Engineer: The target's only cysteine sits in a helix, in the middle of the surface our nanobody covers. The target is a ribbon-helix-helix antitoxin protein from Bacillota.

Target sequence: MMEAIYTFNGKDITMNVCLQIRAVVNIIQEQLNLSFEDAMLEFYRSETYKTLQQTENALWAESPEFITDMFFAEREGREF

Starting nanobody: EVQLVESGGGLVQAGGSLRLSCVASGITSGLLFMAWYRQPPGNERDWVATIFIELIEYADSVKGRFTVSRDNAKNTLYLQMNSLEPEDTATYYCWDVERDIWGQGTLVTVSS

Co-folded model of the target and the binder:
């Protein structure tokens, strides 16, 4: 069978990635005072999101706080 | 308080079509981040498709054959399955990722 869109070491980790996106988006919601939809759009447009999709780097396995810090560093033009 | 109920499963011949429904109750903000998964007999759940607002991604194995759509007025997510193959046999589940809840599943059996 064809592999799922998100794999790591040959395993389908799409559920793990989705749960991480939700957790990161919830933090963004709180910190920017946004709706879920607007926070999702902010994250979707970021390079941090694109990096998360490249599952071989194992970013999906980091804490949601780590991923969110990366997002805000990018948003603010800071090196992470 | 939010509940998802899948329906539309059944027995179909290879090459046939089915449309699955996932009806959400108790929500007020729509079906923003949803997914379809399937669990073949004796196996783990496999990802089928993800819908994020208007952005839809499909597993390679179903791309071109399956289509996700949404009717916000009915709080319903659909999975249109065409050109069904025996390997599509599974219990199909919808997952509301925003709220982290799953439906009970609906069985699809594709016979040769």
């Amino acid at each position: 069978m064809m592999e799922a869109i998100y794999t790591f070491n040959g395993k389908d980790i799409t559920m793990n990635v989705c749960l991480q996106i939700r957790a990161v988006v919830n933090i963004i919601q709180e910190q920017l005072n946004l709706s879920f939809e607007d926070a999702m759009l902010e994250f979707y447009r970021s390079e941090t999101y694109k990096t998360l999709q490249q599952t071989e780097n194992a970013l999906w396995a980091e804490s949601p706080e780590f991923i969110t810090d990366m997002f805000f560093a990018e948003r603010e033009g800071r090196e992470f | 308080e939010v509940q998802l109920v899948e329906s539309g499963g059944g027995l179909v011949q290879a090459g046939g079509s089915l449309r699955l429904s996932c009806v959400a109750s108790g929500i007020t903000s729509g079906l923003l981040f949803m997914a379809w998964y399937r669990q073949p007999p004796g196996n783990e759940r496999d990802w089928v498709a993800t819908i994020f607002i208007e952005l839809i991604e499909y597993a390679d194995s179903v791309k071109g054959r399956f289509t996700v759509s949404r009717d916000n007025a009915k709080n319903t997510l659909y999975l249109q399955m065409n050109s069904l193959e025996p390997e599509d046999t599974a219990t199909y589940y919808c997952w509301d990722v925003e709220r982290d809840i799953w439906g009970q599943g609906t069985l699809v059996t594709v016979s040769s």

What surrounds that cysteine?

Analyst: Numbering each chain sequentially, it is Cys18, and the binder's Phe33, Trp95 and Val97 all rest against it. Nearby, the target's Met15, Ile21, Phe36, Met40 and Tyr44 extend a largely nonpolar surface. All structures and binding effects here are computed estimates that experiments would have to confirm.

Engineer: In the binder's CDR1, Phe33 touches the target's Cys18, Ile21, Phe36 and Met40. What does Phe33 to Val do?

Analyst: Predicted binding is greatly reduced, and the mutant has no reliable placement on the target. Valine is probably too short to span that patch.

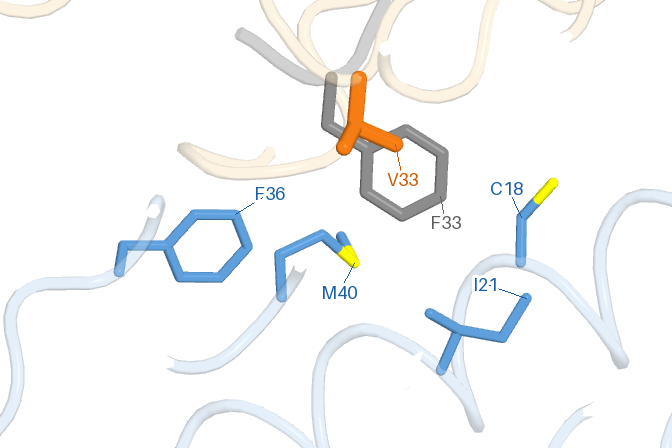
Phe33 to Val, with the old side chain gray, the new one orange, and target residues Cys18, Ile21, Phe36 and Met40 blue. Here and below, any dashes link polar atoms that lie close in one sampled model; the description keeps to bonds found in a majority of the models.

Engineer: Glu98 in CDR3 lies against the target's Phe36. What about Glu98 to Asn?

Analyst: The calculation disfavors it and leaves the binding mode uncertain. The shorter side chain may reach that ring less well.

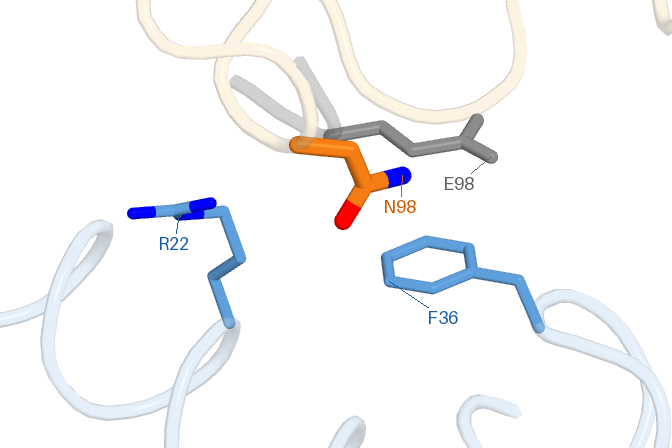
Glu98 to Asn, overlaid on the parent's pose near target Arg22 and Phe36.

Engineer: And Phe33 to Trp, facing the nonpolar patch around the target's Cys18?

Analyst: That is predicted to be very damaging, with no dependable pose. The double ring may be too bulky for the space.

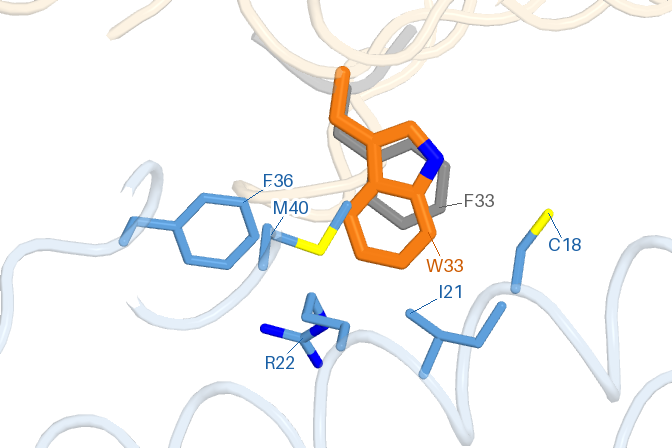
Phe33 to Trp, overlaid on the parent's pose beside target Cys18, Ile21, Phe36 and Met40.

Engineer: How does Phe33 to Met fare against the same patch?

Analyst: It is predicted to be tolerated, with no clear gain, so the parent sequence keeps phenylalanine. Methionine reaches the target's Cys18, Ile21 and Phe36 but not Met40, while the binder's Phe52 trades target Tyr44 for Cys18. A flexible, nonpolar side chain of similar size seems an adequate substitute.

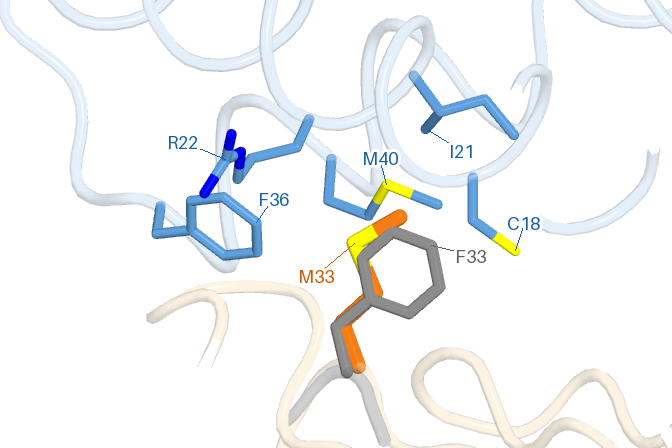
Phe33 to Met among target Cys18, Ile21, Phe36 and Met40.

Engineer: One mutant combines Phe33 to Leu with Thr50 to Glu and Phe52 to Trp in CDR2. On the target, Phe33 covers the Cys18 patch, Thr50 grazes Thr14 and Cys18, and Phe52 meets Met40 and Tyr44. The result?

Analyst: It is strongly disfavored, and no convincing complex emerges. A buried charge or a crowded ring could be responsible, but the effects can't be separated.

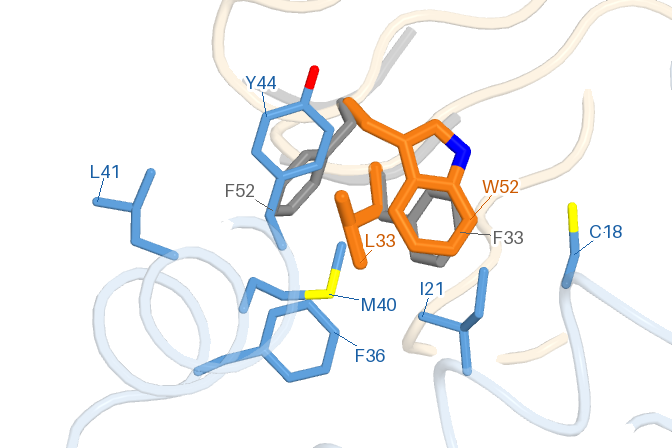
Phe52 to Trp and Phe33 to Leu, overlaid on the parent's pose near target Cys18, Met40 and Tyr44.

Engineer: What about Leu32 to Asn, Val97 to Met and Asp100 to Glu? Leu32 contacts the target's Glu37, Val97 its Cys18, and Asp100 just brushes its Leu19 and Arg22.

Analyst: Predicted binding is sharply reduced, with the placement unresolved. Losing leucine's nonpolar surface or lengthening the side chain beside Cys18 might spoil the fit.

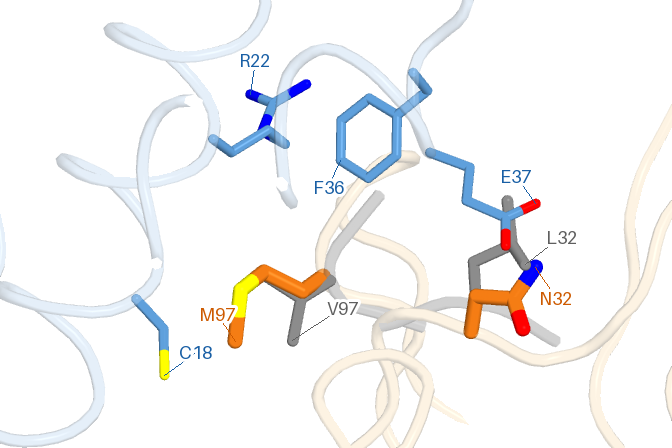
Val97 to Met and Leu32 to Asn, overlaid on the parent's pose near target Cys18 and Glu37.

Engineer: And Phe33 to Gln, at the target's Cys18 patch?

Analyst: It is predicted to be damaging, and its contacts are uncertain. Glutamine is about as long as methionine, which suggests that its polar tip is the problem.

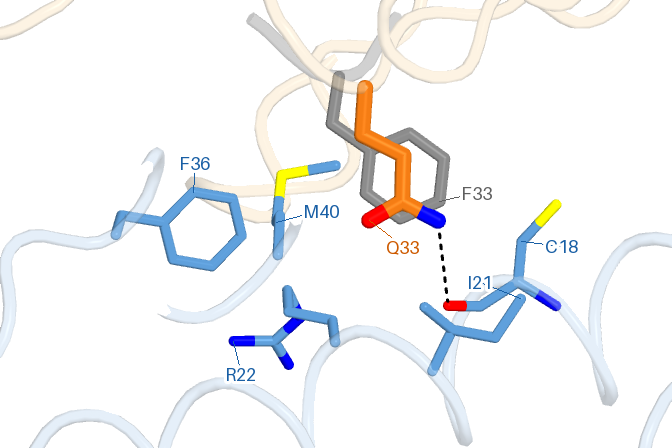
Phe33 to Gln beside target Cys18, Ile21, Phe36 and Met40.

Engineer: Leu55 in CDR2 leans on the target's Tyr44. What happens with Leu55 to Val?

Analyst: Predicted binding is greatly improved, and this mutant becomes the parent sequence. Valine still touches Tyr44, while the binder's Trp47 loses target Ala4. The compact side chain may seat the loop better, though the contacts don't explain so large a gain.

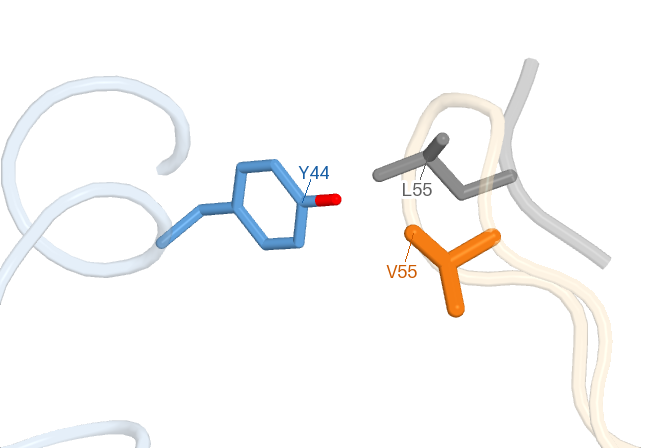
Leu55 to Val next to target Tyr44.

Engineer: Now take Leu32 to Asn, Trp95 to Ile and Glu98 to Gln. Leu32 touches the target's Glu37 and Met40, and Trp95 covers its Met15, Cys18 and Leu19. Glu98 meets its Phe36 and has a backbone hydrogen bond with its Arg22.

Analyst: The calculation strongly disfavors the combination and finds no trustworthy pose. Removing tryptophan's broad face from CDR3 is a plausible cause, though that mutation isn't isolated.

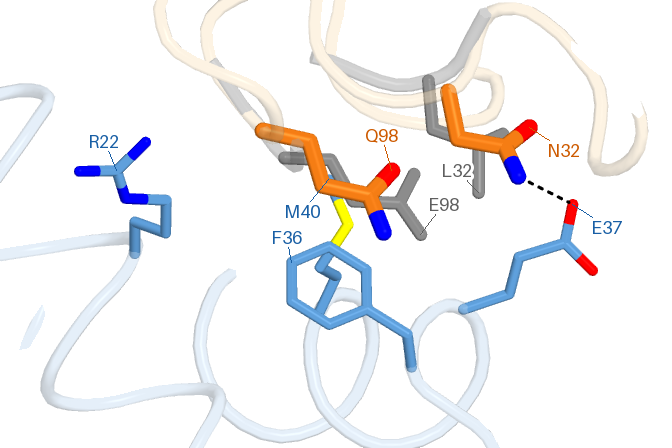
Glu98 to Gln and Leu32 to Asn near target Arg22, Phe36, Glu37 and Met40.

Engineer: What of Thr50 to Gly, Phe52 to Ser and Tyr58 to Met, all in CDR2? Phe52 now contacts the target's Ile21, Met40, Tyr44 and Tyr49, Thr50 skims its Thr14 and Cys18, and Tyr58 has no lasting partner.

Analyst: Together they are predicted to be very damaging, leaving no well-defined complex. Serine probably leaves a gap where the ring sat, and glycine may loosen the backbone.

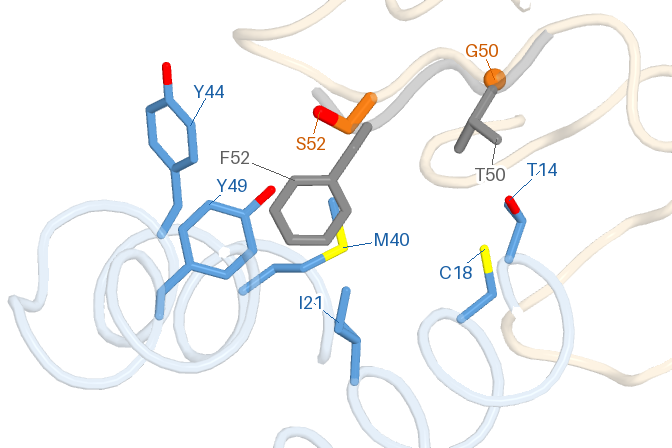
Phe52 to Ser and Thr50 to Gly, overlaid on the parent's pose near target Cys18, Ile21, Met40, Tyr44 and Tyr49.

Engineer: And Phe33 to Met with Tyr58 to Leu and Val97 to Ala? Phe33 meets the target's Cys18, Ile21 and Phe36, and Tyr58 sits apart. Val97 touches Cys18 and has a backbone hydrogen bond with target Arg22.

Analyst: Predicted binding is much reduced, and the pose is unclear. Methionine alone is tolerated in the starting design, so suspicion falls on alanine covering Cys18 poorly, or on the combination.

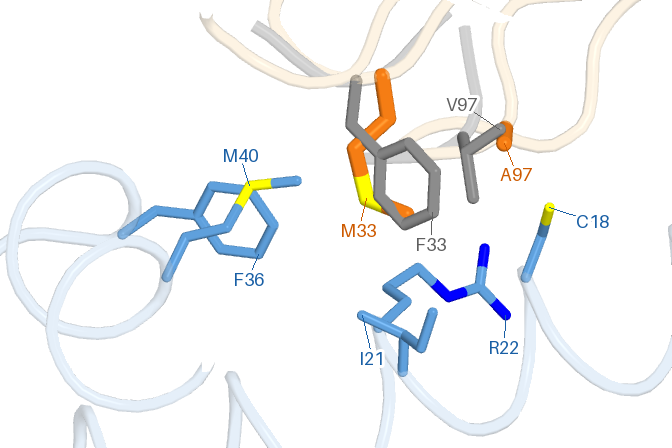
Phe33 to Met and Val97 to Ala around target Cys18, Ile21, Arg22 and Phe36.

Engineer: Ile56 in CDR2 makes no consistent contact with the target. What does Ile56 to Pro do?

Analyst: It is heavily disfavored by the calculation. Proline makes no lasting contact either, and the binder's Phe33 loses target Phe36. Proline restricts the backbone and lacks an amide hydrogen, so it may distort the loop and shift the interface.

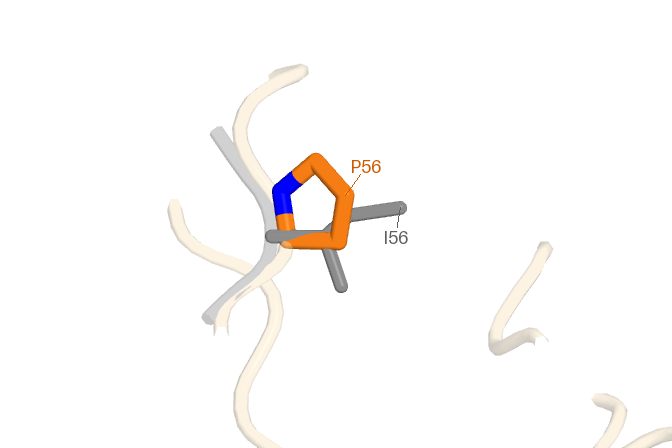
Ile56 to Pro, with no target residue near enough to draw.

Engineer: How about Glu98 to Tyr, where glutamate engages the target's Arg22 and Phe36?

Analyst: This mutation is predicted to be highly damaging. Tyrosine keeps the Phe36 contact, but the backbone hydrogen bond with Arg22 disappears, perhaps because the ring displaces CDR3.

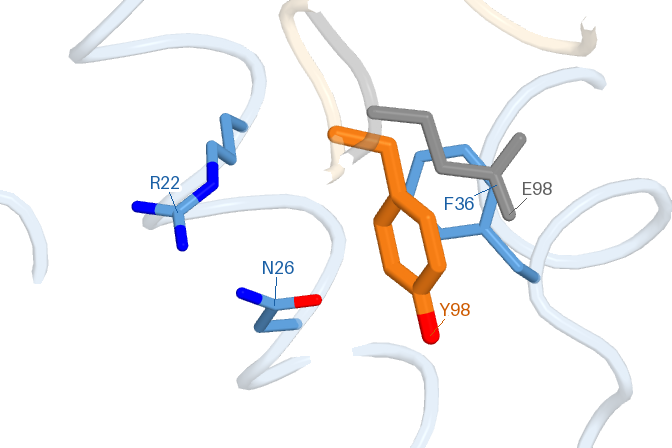
Glu98 to Tyr near target Arg22, Asn26 and Phe36.

Engineer: Glu57 in CDR2 has no stable target contact in this parent sequence. What follows from Glu57 to Lys?

Analyst: Predicted binding is essentially unchanged, and glutamate stays. Lysine forms hydrogen bonds with the target's Tyr6 and Gln53, but these may do little more than replace bonds to water.

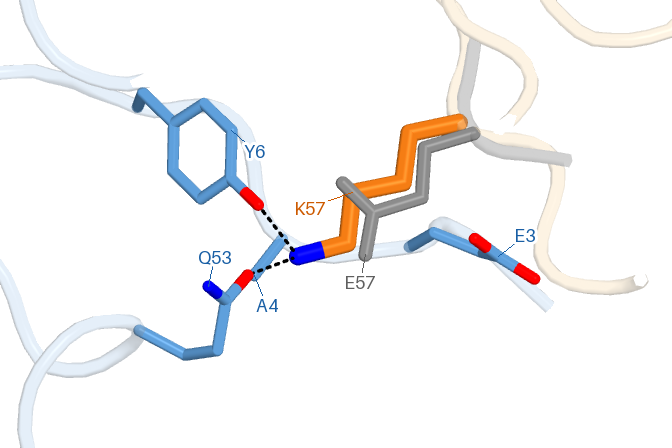
Glu57 to Lys with target Glu3, Ala4, Tyr6 and Gln53.

Engineer: Its neighbor Tyr58 also lacks a regular partner. What about Tyr58 to Val?

Analyst: The calculation favors it, and it joins Val55 in the parent sequence. Valine doesn't engage the target itself, but the binder's Trp47 regains target Ala4, and its Asp100 settles against target Arg22. The benefit looks indirect, possibly because valine suits a beta strand.

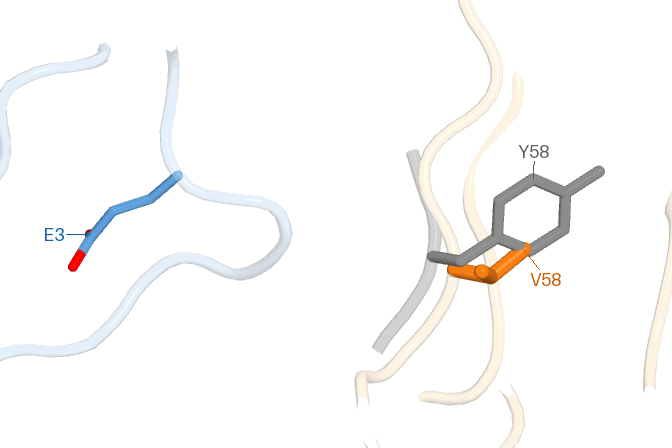
Tyr58 to Val near target Glu3.

Engineer: Consider Val58 to Ile, Arg99 to Tyr and Asp100 to Tyr. Val58 stays off the target, while in CDR3 Arg99 grazes the target's Arg22 and Asp100 rests against it.

Analyst: Predicted binding is severely reduced, without a credible pose. Replacing an acid beside Arg22 and adding two bulky rings could both contribute.

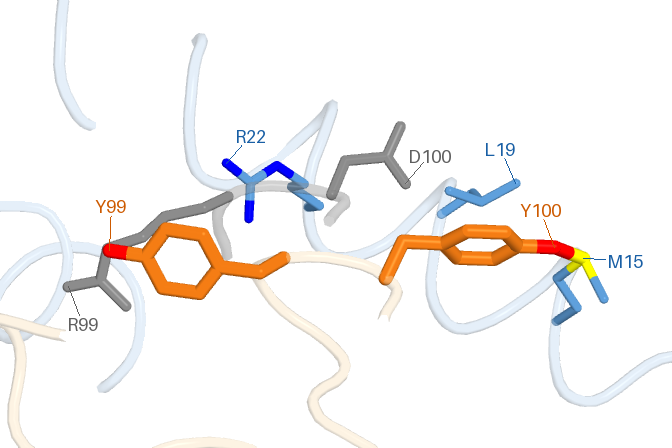
Asp100 to Tyr and Arg99 to Tyr near target Met15, Leu19 and Arg22.

Engineer: What does Glu98 to Gln do alone, given glutamate's contacts with the target's Arg22 and Phe36?

Analyst: It is disfavored by the calculation. Both contacts survive, so they don't explain the loss. The negative charge may be useful near Arg22.

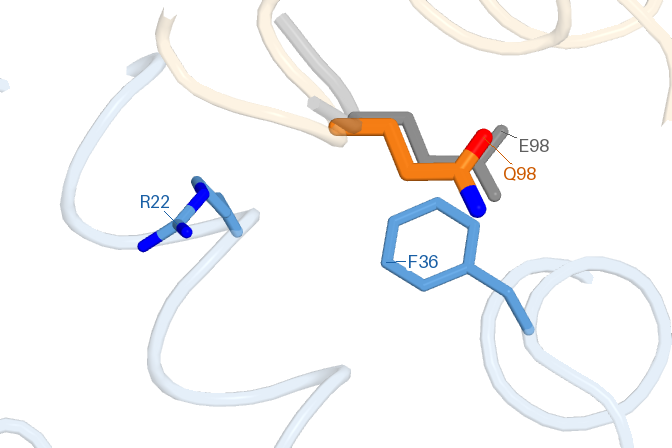
Glu98 to Gln beside target Arg22 and Phe36.

Engineer: And Leu32 to Phe, Val55 to Asn and Glu98 to Gln together? On the target, Leu32 touches Glu37 and Met40, Val55 meets Tyr44, and Glu98 engages Arg22 and Phe36.

Analyst: The set is predicted to be advantageous, and all three enter the parent sequence. Phe32 keeps leucine's partners, and Asn55 hydrogen bonds to target Tyr49. Gln98 stays against Phe36 but bonds to Glu37 instead of Arg22. The binder's Phe33 also gains target Arg22, and its Trp47 and Glu57 reach target Tyr6, though Trp47 leaves Ala4. Since Gln98 alone is disfavored, the gain presumably depends on one or both of its companions.

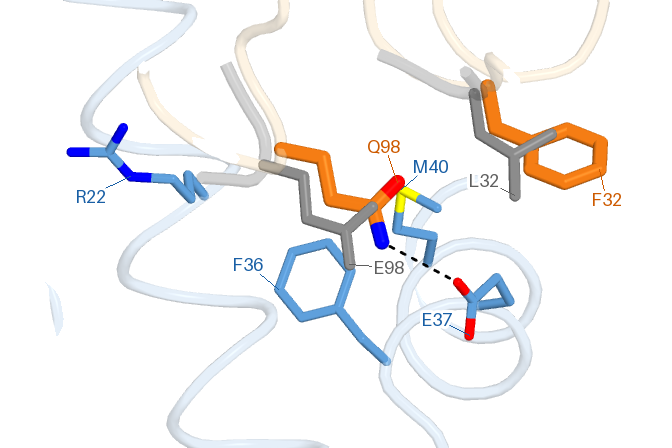
Glu98 to Gln and Leu32 to Phe with target Arg22, Phe36, Glu37 and Met40.

Engineer: The binder's Arg99 now only brushes the target's Glu37. How does Arg99 to Lys fare?

Analyst: Predicted binding is reduced, so arginine stays. Lysine lightly touches target Arg22 instead, and the binder's Phe32 loses target Met40. The charge is the same, so arginine's shape may help position the loops.

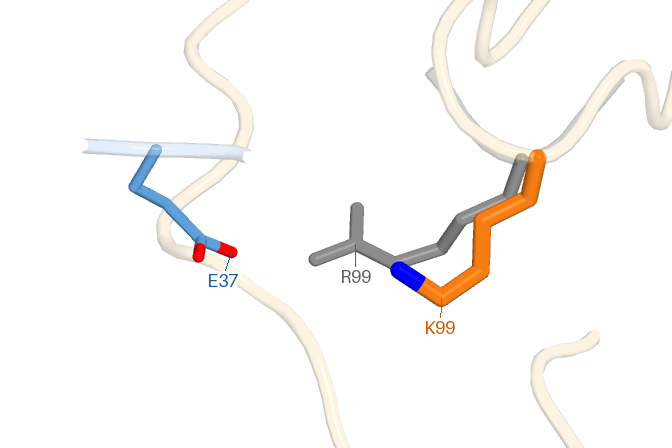
Arg99 to Lys near target Glu37.

Engineer: Which design comes out best overall?

Analyst: The one carrying Leu32 to Phe, Leu55 to Asn, Tyr58 to Val and Glu98 to Gln. Its predicted binding is greatly improved over the start, and its interface is modelled with confidence.

Final sequence: EVQLVESGGGLVQAGGSLRLSCVASGITSGLFFMAWYRQPPGNERDWVATIFIENIEVADSVKGRFTVSRDNAKNTLYLQMNSLEPEDTATYYCWDVQRDIWGQGTLVTVSS

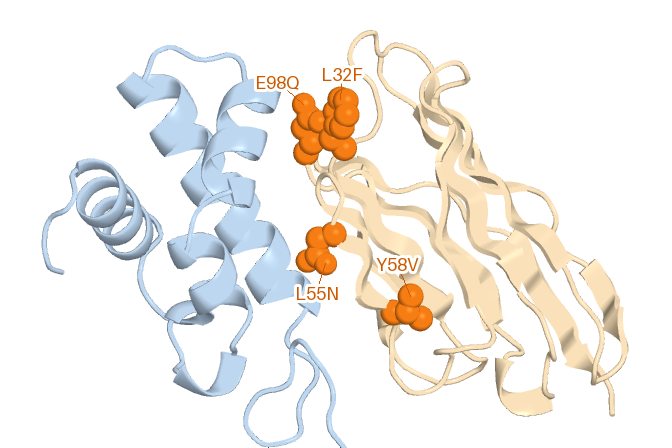
The final complex, with the target pale blue, the binder pale orange, and side chains that differ from the start as orange spheres.

Engineer: So what does this target want from a binder?

Analyst: The predictions favor a closely fitted nonpolar core. The binder's Phe33, Trp95 and Val97 surround target Cys18, its Phe52 and Ile53 cover target Met40 and Tyr44, and its framework Tyr37 and Trp102 hold target Met15. The evidence is clearest at position 33, where phenylalanine or methionine suits, while valine, tryptophan and glutamine don't. Positions 52, 95 and 97 change only in combinations, so their needs are less certain.

Around that core, the favored design pairs Asn55 with target Tyr49, Ser29 and Gln98 with target Glu37, and Asp100 with target Arg22 in a salt bridge. Valine is preferred to leucine at 55 and to tyrosine at 58, and Gln98 is favored only alongside Phe32 and Asn55. The predictions argue against proline at 56, asparagine or tyrosine at 98, lysine at 99, and combinations that strip aromatic rings from the core.